A minibinder for bacterial S-adenosylmethionine synthase

The target is a bacterial S-adenosylmethionine synthase, or possibly one domain of it: MSTVLTSTDAPATVTYTFTSESVSEGHPDKVCDYIADSILDAHLQQDLASRVACEVLVKEDHVVLAGEITSNAKVDFEAVVRQAIREIGYTDADQPFHADTVKIVSLLSAQAAEIAQGVDEDTSESGEQGAGDQGIMFGYATNETPELMPLPILLSHRLSRILAQHRKAGTVSWLRPDSKTQVSVVYEGNTPVAVTDVLISTQHSADVSREEIRHFVVTTVIPEALGSWYHDDVRVMVNPTGSFVQGGPSADAGVTGRKIIVDTYGGMGRHGGGAFSGKDPSKVDRSGAYFCRFVAREIVKAGLAQRAEVQVAYAIGVAQPVSVKVDTFGTGDARAAAEYVRENFDFRPAAIIERLELLQPIYRQTTNYGHFGKSELPWER

The starting binder has 67 residues: DDFGGDIQYMGLIKREDGYDFLAVLINKKDPDKINLVHIKLKDGKEIEKKTEIYPKSEKDEVISRYQ

The predicted pose of the binder on its target:
Amino acid sequence: MSTVLTSTDAPATVTYTFTSESVSEGHPDKVCDYIADSILDAHLQQDLASRVACEVLVKEDHVVLAGEITSNAKVDFEAVVRQAIREIGYTDADQPFHADTVKIVSLLSAQAAEIAQGVDEDTSESGEQGAGDQGIMFGYATNETPELMPLPILLSHRLSRILAQHRKAGTVSWLRPDSKTQVSVVYEGNTPVAVTDVLISTQHSADVSREEIRHFVVTTVIPEALGSWYHDDVRVMVNPTGSFVQGGPSADAGVTGRKIIVDTYGGMGRHGGGAFSGKDPSKVDRSGAYFCRFVAREIVKAGLAQRAEVQVAYAIGVAQPVSVKVDTFGTGDARAAAEYVRENFDFRPAAIIERLELLQPIYRQTTNYGHFGKSELPWER
Amino acid sequence: DDFGGDIQYMGLIKREDGYDFLAVLINKKDPDKINLVHIKLKDGKEIEKKTEIYPKSEKDEVISRYQ
């Protein structure tokens, strides 16, 4: 497609800044995602064939569960929700959104598996599991980090996770669960060169000063999170609008599926629009995206590209994908990479589930601080 | 039942003595329609539920009423 045939001078390497954000497990949208995946795992622990499409809204002192479940599991939704909130850390006595006192409204439609069987997989033309809906999904990998992840999102998550680790350890008494982080990275072409900016907005108790918060973040959290990327010239902003005492669902509503860029590549890789949390692996929005990530990683590991993005498309009820596309961003032969993918990977929903061993109660492990780049997860091995 | 379709919007609106929960879903039986599910909550319990059906073409307008 390029009209450029030859040049005696290579184009100059493009220098640009790329920024990604992360949010903590205490962010209202991530509270919803974690509750949804806790409901999913509670069902999978009892019935690996569970079909779950769970959506959650949180606001003030309410949790609303909505969606559809087909399963033989017997799950105490209220107990699961309260435990999820407790694990996140909304347990201070004065919190309006609190594990022990939230009002939980279940609008889930639940039914036994034998009723649903007459409608689902047995009606497929091929007799095999088809895609549950149309859609497109993407997966991305880059050799710029050992995790095969883009540096801006990886460091944003590290900041958020380390901040939460200190909160839970009690390193200081004034950290609260809600936070956001943002990292800006200068690139030369496909190579990250330096972190230039870090922004941290962290919820805190009323009795701590801005100076104390900044001191802790700058001297403890940022150096630990950035590691070898840390240097004294990084521009740091901590709580730039001042106070962040009111946070979490008490300050802003949360809904599942509202952090899909944070959950994936921080904007460096594309997203098909389908959220992950609260969906069992029969939903290709989740399993298809996970497999695209796995395949993109395999392309990079095989040395076929420095950066790879895989797109899969499905039609409802059809097991074979409509299309599979590979983009190497000019860092490899895209045709050779596409051939490698075609020869080595089976994108049918049932094949994905088997290859990645997705029928396990592992989904709470995925929910916070990125679904990708965690070496313990099947699509990351 | 009312939540078997694809959820397009959920919201919770504070009232004097409770909350209104609102959801907009693609109608499961007719994908050219949407359902607006409106539930009144008091002390975390459903006390009234009403479902209205609109053409799918009106989805964004219906959602905008509550954003």

The site lies mostly on target strands, where Leu57, Val64, Ala66 and Val105 offer a nonpolar surface together with Leu107 in a loop. Its charged residues include Glu55, Lys59, Glu60 and Glu68. The binder meets this site with both strands and loops. All structures and effects described here come from computation, not experiment. Each variant is made from, and compared with, the best design so far, called the current lead.

1. The edit is Leu41 to Phe, in the binder's third strand, where leucine rests against target Val105. What follows for predicted binding is severe impairment. The variant cannot be placed on the target with confidence, so its contacts are unknown. The rigid ring may be too bulky for the space that leucine fills.

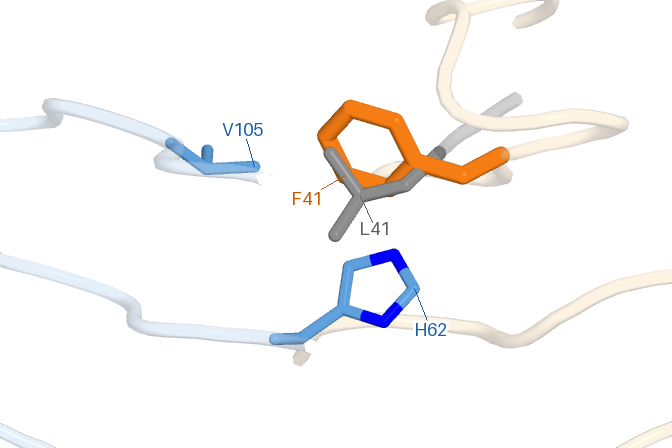
Binder Leu41 to Phe near target His62 and Val105, with the old side chain gray, the new one orange and target residues blue. Each close-up shows one of several predicted models, with close polar atoms joined by dashes; the text goes by what most predictions agree on, which may be fewer bonds.

2. The binder edits are Gly4 to Leu and Phe21 to Tyr. Gly4, in a loop, grazes target Glu68, while Phe21, in the second strand, covers target Val64 and Leu107. The pair is predicted to make the binder far less potent, and no reliable complex emerges. Lost loop flexibility or a hydroxyl buried against nonpolar side chains could be responsible.

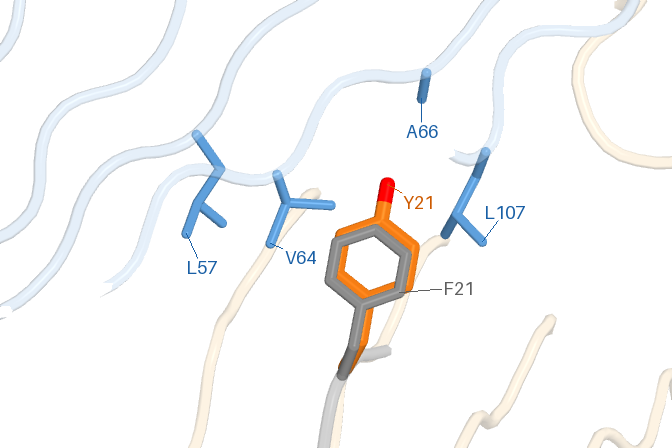
Binder Phe21 to Tyr, with target Leu57, Val64, Ala66 and Leu107.

3. This variant combines Gly4 to Asn, at the margin of target Glu68, with Met10 to Gln. Met10, in the binder's first strand, lies across target Glu55, Val56 and Leu57. In the model, this looks like a much worse binder than the current lead, with no dependable placement. An amide may be a poor substitute for methionine's nonpolar packing, although the loss of glycine could also matter.

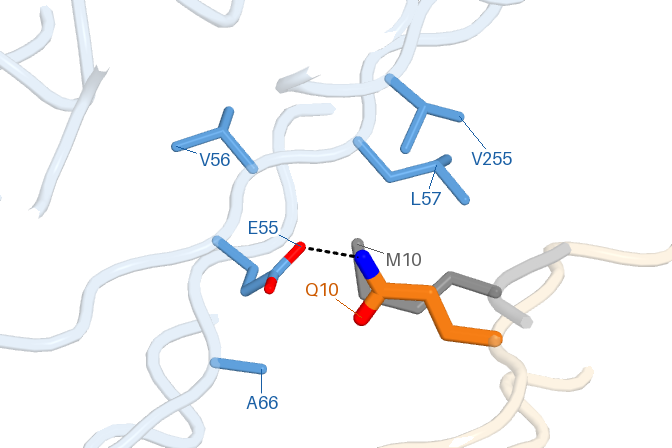
Binder Met10 to Gln, with target Glu55, Val56 and Leu57 among the residues drawn.

4. The binder is changed by Asp1 to Leu and Leu12 to Phe. Terminal Asp1 lightly touches target Ser109. First-strand Leu12 sits against target Leu57, Lys59 and His62, and its backbone hydrogen-bonds to that lysine. Computed binding falls sharply, and the bound arrangement is uncertain. A ring at position 12 might push the backbones apart, but the edits are not tested separately.

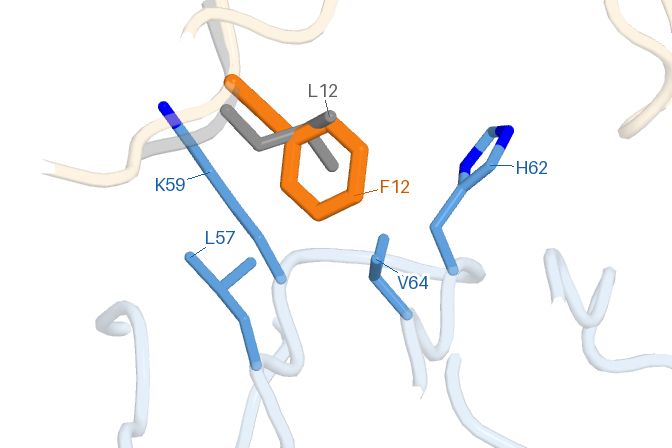
Binder Leu12 to Phe, with target Leu57, Lys59, His62 and Val64.

5. Ile7 to Met alters a binder loop residue that touches target Glu55 and Ala66. The edit is expected to leave the binder about equally potent, and it is not kept. Methionine retains the contact with Glu55 but not Ala66, which suggests some tolerance in the shape of this nonpolar side chain.

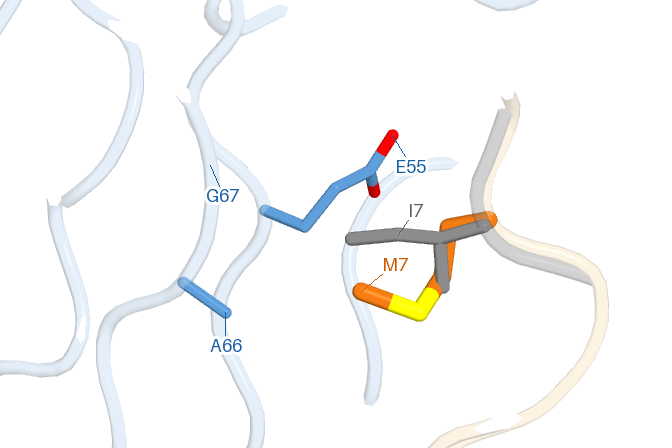
Binder Ile7 to Met, with target Glu55, Ala66 and Gly67.

6. The binder edits are Phe3 to Tyr and Phe21 to Arg. Loop residue Phe3 lies over target Ala66, Gly67 and Leu107, and Phe21 meets target Val64 and Leu107. The modelled variant looks like a far poorer binder than the current lead and has no trustworthy position on the target. Both edits bring polar groups to a nonpolar patch, where shedding water is probably costly.

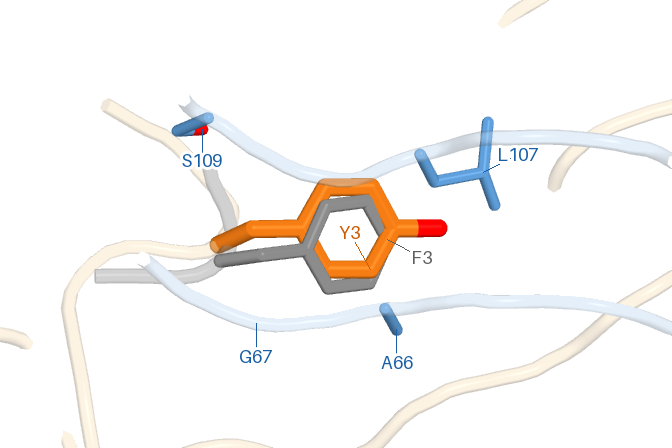
Binder Phe3 to Tyr, superimposed on the current lead's pose, with target Ala66, Gly67, Leu107 and Ser109.

7. The binder is changed by Met10 to Glu and Tyr19 to Gln. Met10 contacts target Glu55, Val56 and Leu57, while second-strand Tyr19 leans on target Glu60 and His62 and hydrogen-bonds to the glutamate. The predicted result is a large impairment, with no clear binding geometry. The new carboxylate may be repelled by target Glu55, and glutamine lacks tyrosine's broad packing face.

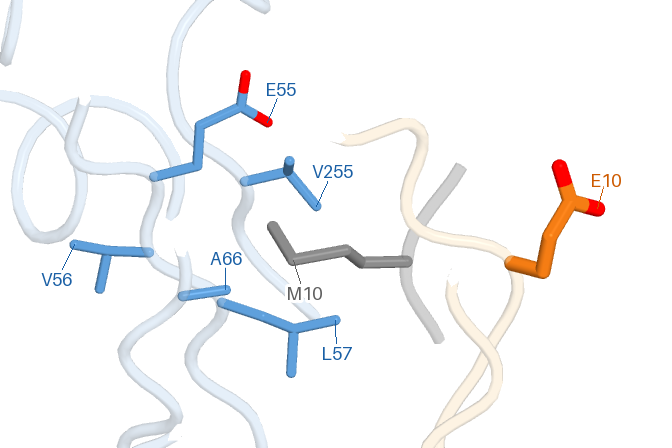
Binder Met10 to Glu, with target Glu55, Val56, Leu57, Ala66 and Val255.

8. Phe3 to Thr replaces the binder ring that covers target Ala66, Gly67 and Leu107. This edit is predicted to render the binder less potent than the current lead. Threonine forms a hydrogen bond to target Ser109 but gives up the ring's packing, and the polar contact apparently does not repay that loss.

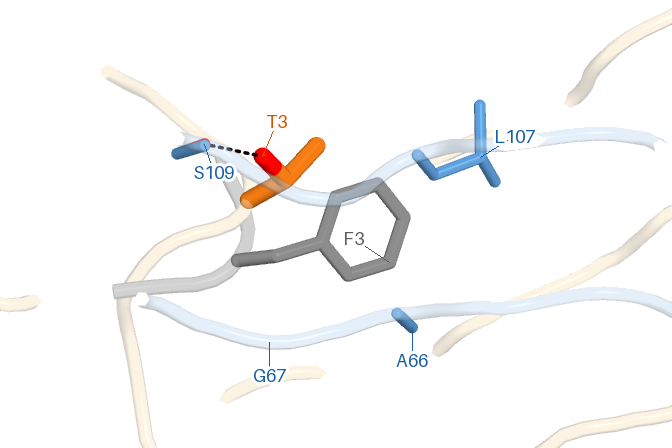
Binder Phe3 to Thr, with target Ala66, Gly67, Leu107 and Ser109.

9. Gly11 to Glu adds a side chain in the binder's first strand, where glycine only brushes target Leu57. By computation this looks like a better binder, and it becomes the current lead. Glu11 still only brushes Leu57, and binder Met10 loses its contact with target Val56, so the contacts do not explain the gain. Replacing a flexible glycine may steady the strand.

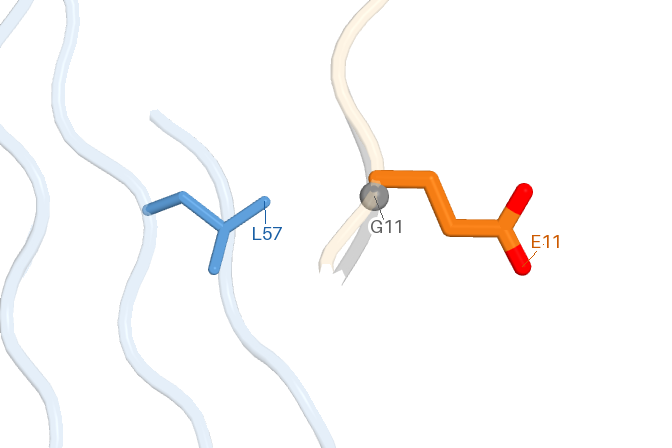
Binder Gly11 to Glu, with target Leu57.

10. The binder is changed by Met10 to Phe and Phe21 to Ile. Met10 now rests on target Glu55 and Leu57, and Phe21 on target Val64 and Leu107. A steep loss of predicted binding follows. Phe10 reaches target Leu57, Val64 and Ala66, while Ile21 keeps only Val64. Binder Glu11 gains a salt bridge to target Lys59, but binder Asp1, Phe3 and Ile7 lose their respective contacts with target Ser109, Gly67 and Ala66. Redistributing the bulk seems to disturb the N-terminal loop, even though both new residues are nonpolar.

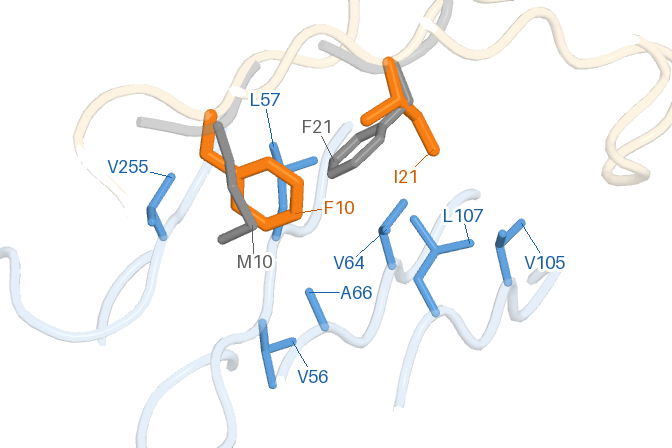
Binder Met10 to Phe and Phe21 to Ile, with target residues including Leu57, Val64, Ala66 and Leu107.

11. The binder edits are Leu12 to Val and Tyr19 to Arg. Leu12 contacts target Leu57, Lys59 and His62, with a backbone hydrogen bond to the lysine, and Tyr19 lies against target Glu60 and His62. Together they are expected to make the binder much less potent, and the model settles on no convincing complex. Valine may be too short, or arginine may fail to replace the ring despite the nearby negative charge.

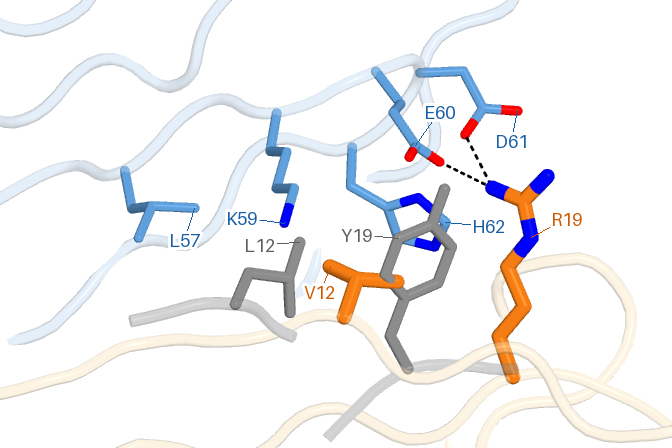
Binder Leu12 to Val and Tyr19 to Arg, with target Leu57, Lys59, Glu60, Asp61 and His62.

12. This variant pairs Leu25 to Asn with Ile39 to Val. Leu25, in the binder's second strand, has no lasting target contact, and third-strand Ile39 touches target Leu107. The variant looks like a stronger binder in the prediction, and both edits pass into the current lead. Val39 still touches Leu107, and Asn25 stays unengaged. The contacts reveal neither the reason for the gain nor which edit supplies it.

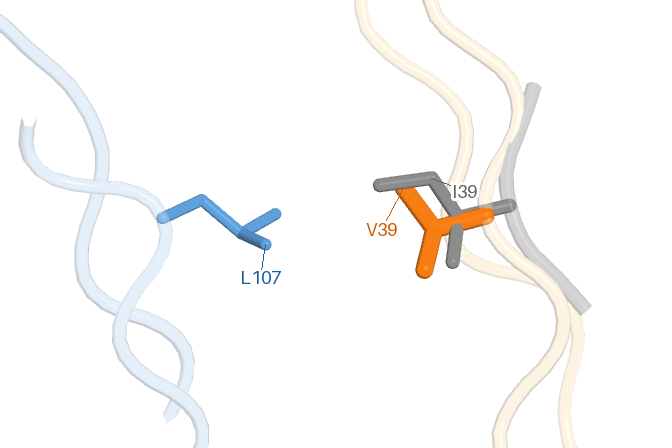
Binder Ile39 to Val, with target Leu107.

13. The binder's fourth strand is changed by Glu46 to Ile and Pro55 to Asp. Glu46 scarcely reaches target Leu107, and Pro55 makes no consistent target contact. Predicted binding is enhanced, and both edits are carried forward. Ile46 settles against target Val105, while binder Asp55 remains without a partner there. Wider nonpolar coverage is a plausible cause, although removing proline from a strand may also help.

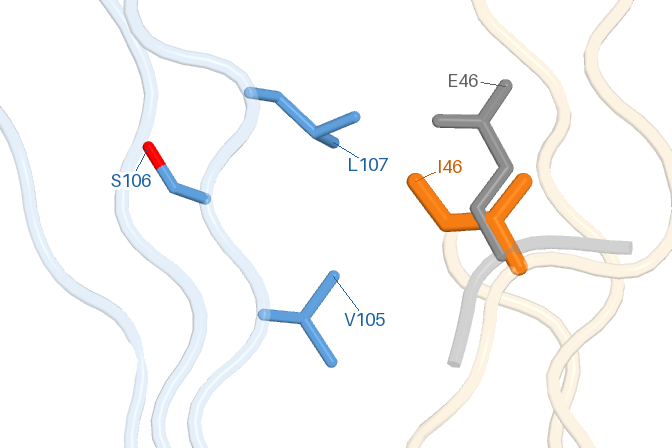
Binder Glu46 to Ile, with target Val105, Ser106 and Leu107.

14. The edits are Asp1 to His and Lys28 to Ala, both in binder loops. Asp1 hydrogen-bonds to target Ser109 and lies near the like charge of target Glu68, with which Lys28 forms a salt bridge. The pair is predicted to leave potency about the same, so the current lead stands. His1 touches and hydrogen-bonds to Glu68, while Ala28 has no stable target contact. The new interaction and the relief of repulsion may offset the lost bonds.

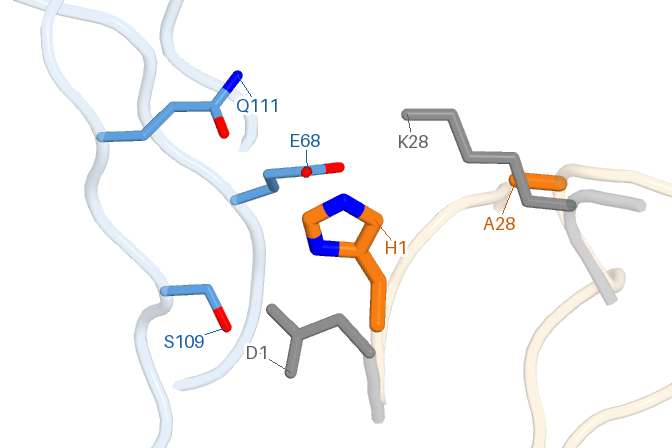
Binder Asp1 to His and Lys28 to Ala, with target Glu68, Ser109 and Gln111.

The best design overall is variant 13, which carries Gly11 to Glu, Leu25 to Asn, Ile39 to Val, Glu46 to Ile and Pro55 to Asp. It is predicted to bind far better than the starting design, and its interface is modelled with confidence.

Its sequence is: DDFGGDIQYMELIKREDGYDFLAVNINKKDPDKINLVHVKLKDGKIIEKKTEIYDKSEKDEVISRYQ

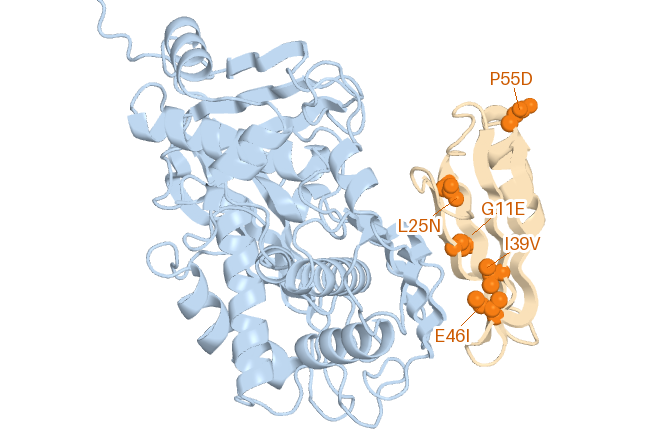
The final complex, with the target pale blue, the binder pale orange and side chains that differ from the start shown as orange spheres.

For this target, the predictions favor closely fitted nonpolar side chains. Binder Phe3 covers target Ala66, Gly67 and Leu107, and binder Phe21 covers target Val64 and Leu107. Met10 and Leu12 supply aliphatic packing around target Leu57, Val39 does so at target Leu107, and Leu41 and Ile46 at target Val105. Binder position 7 accepts either isoleucine or methionine.

The favored design also keeps polar links from the Leu12 backbone to target Lys59, from Lys14 and Tyr19 to target Glu60, and from Lys28 to target Glu68, though the last appears dispensable when His1 is present. Glutamate is preferred to glycine at binder position 11, despite little direct contact.

The predictions argue most directly against threonine at binder position 3 and phenylalanine at 41. They also discourage added polarity or altered bulk at binder positions 10, 12, 19 and 21, and replacement of Gly4, although that evidence comes only from paired edits.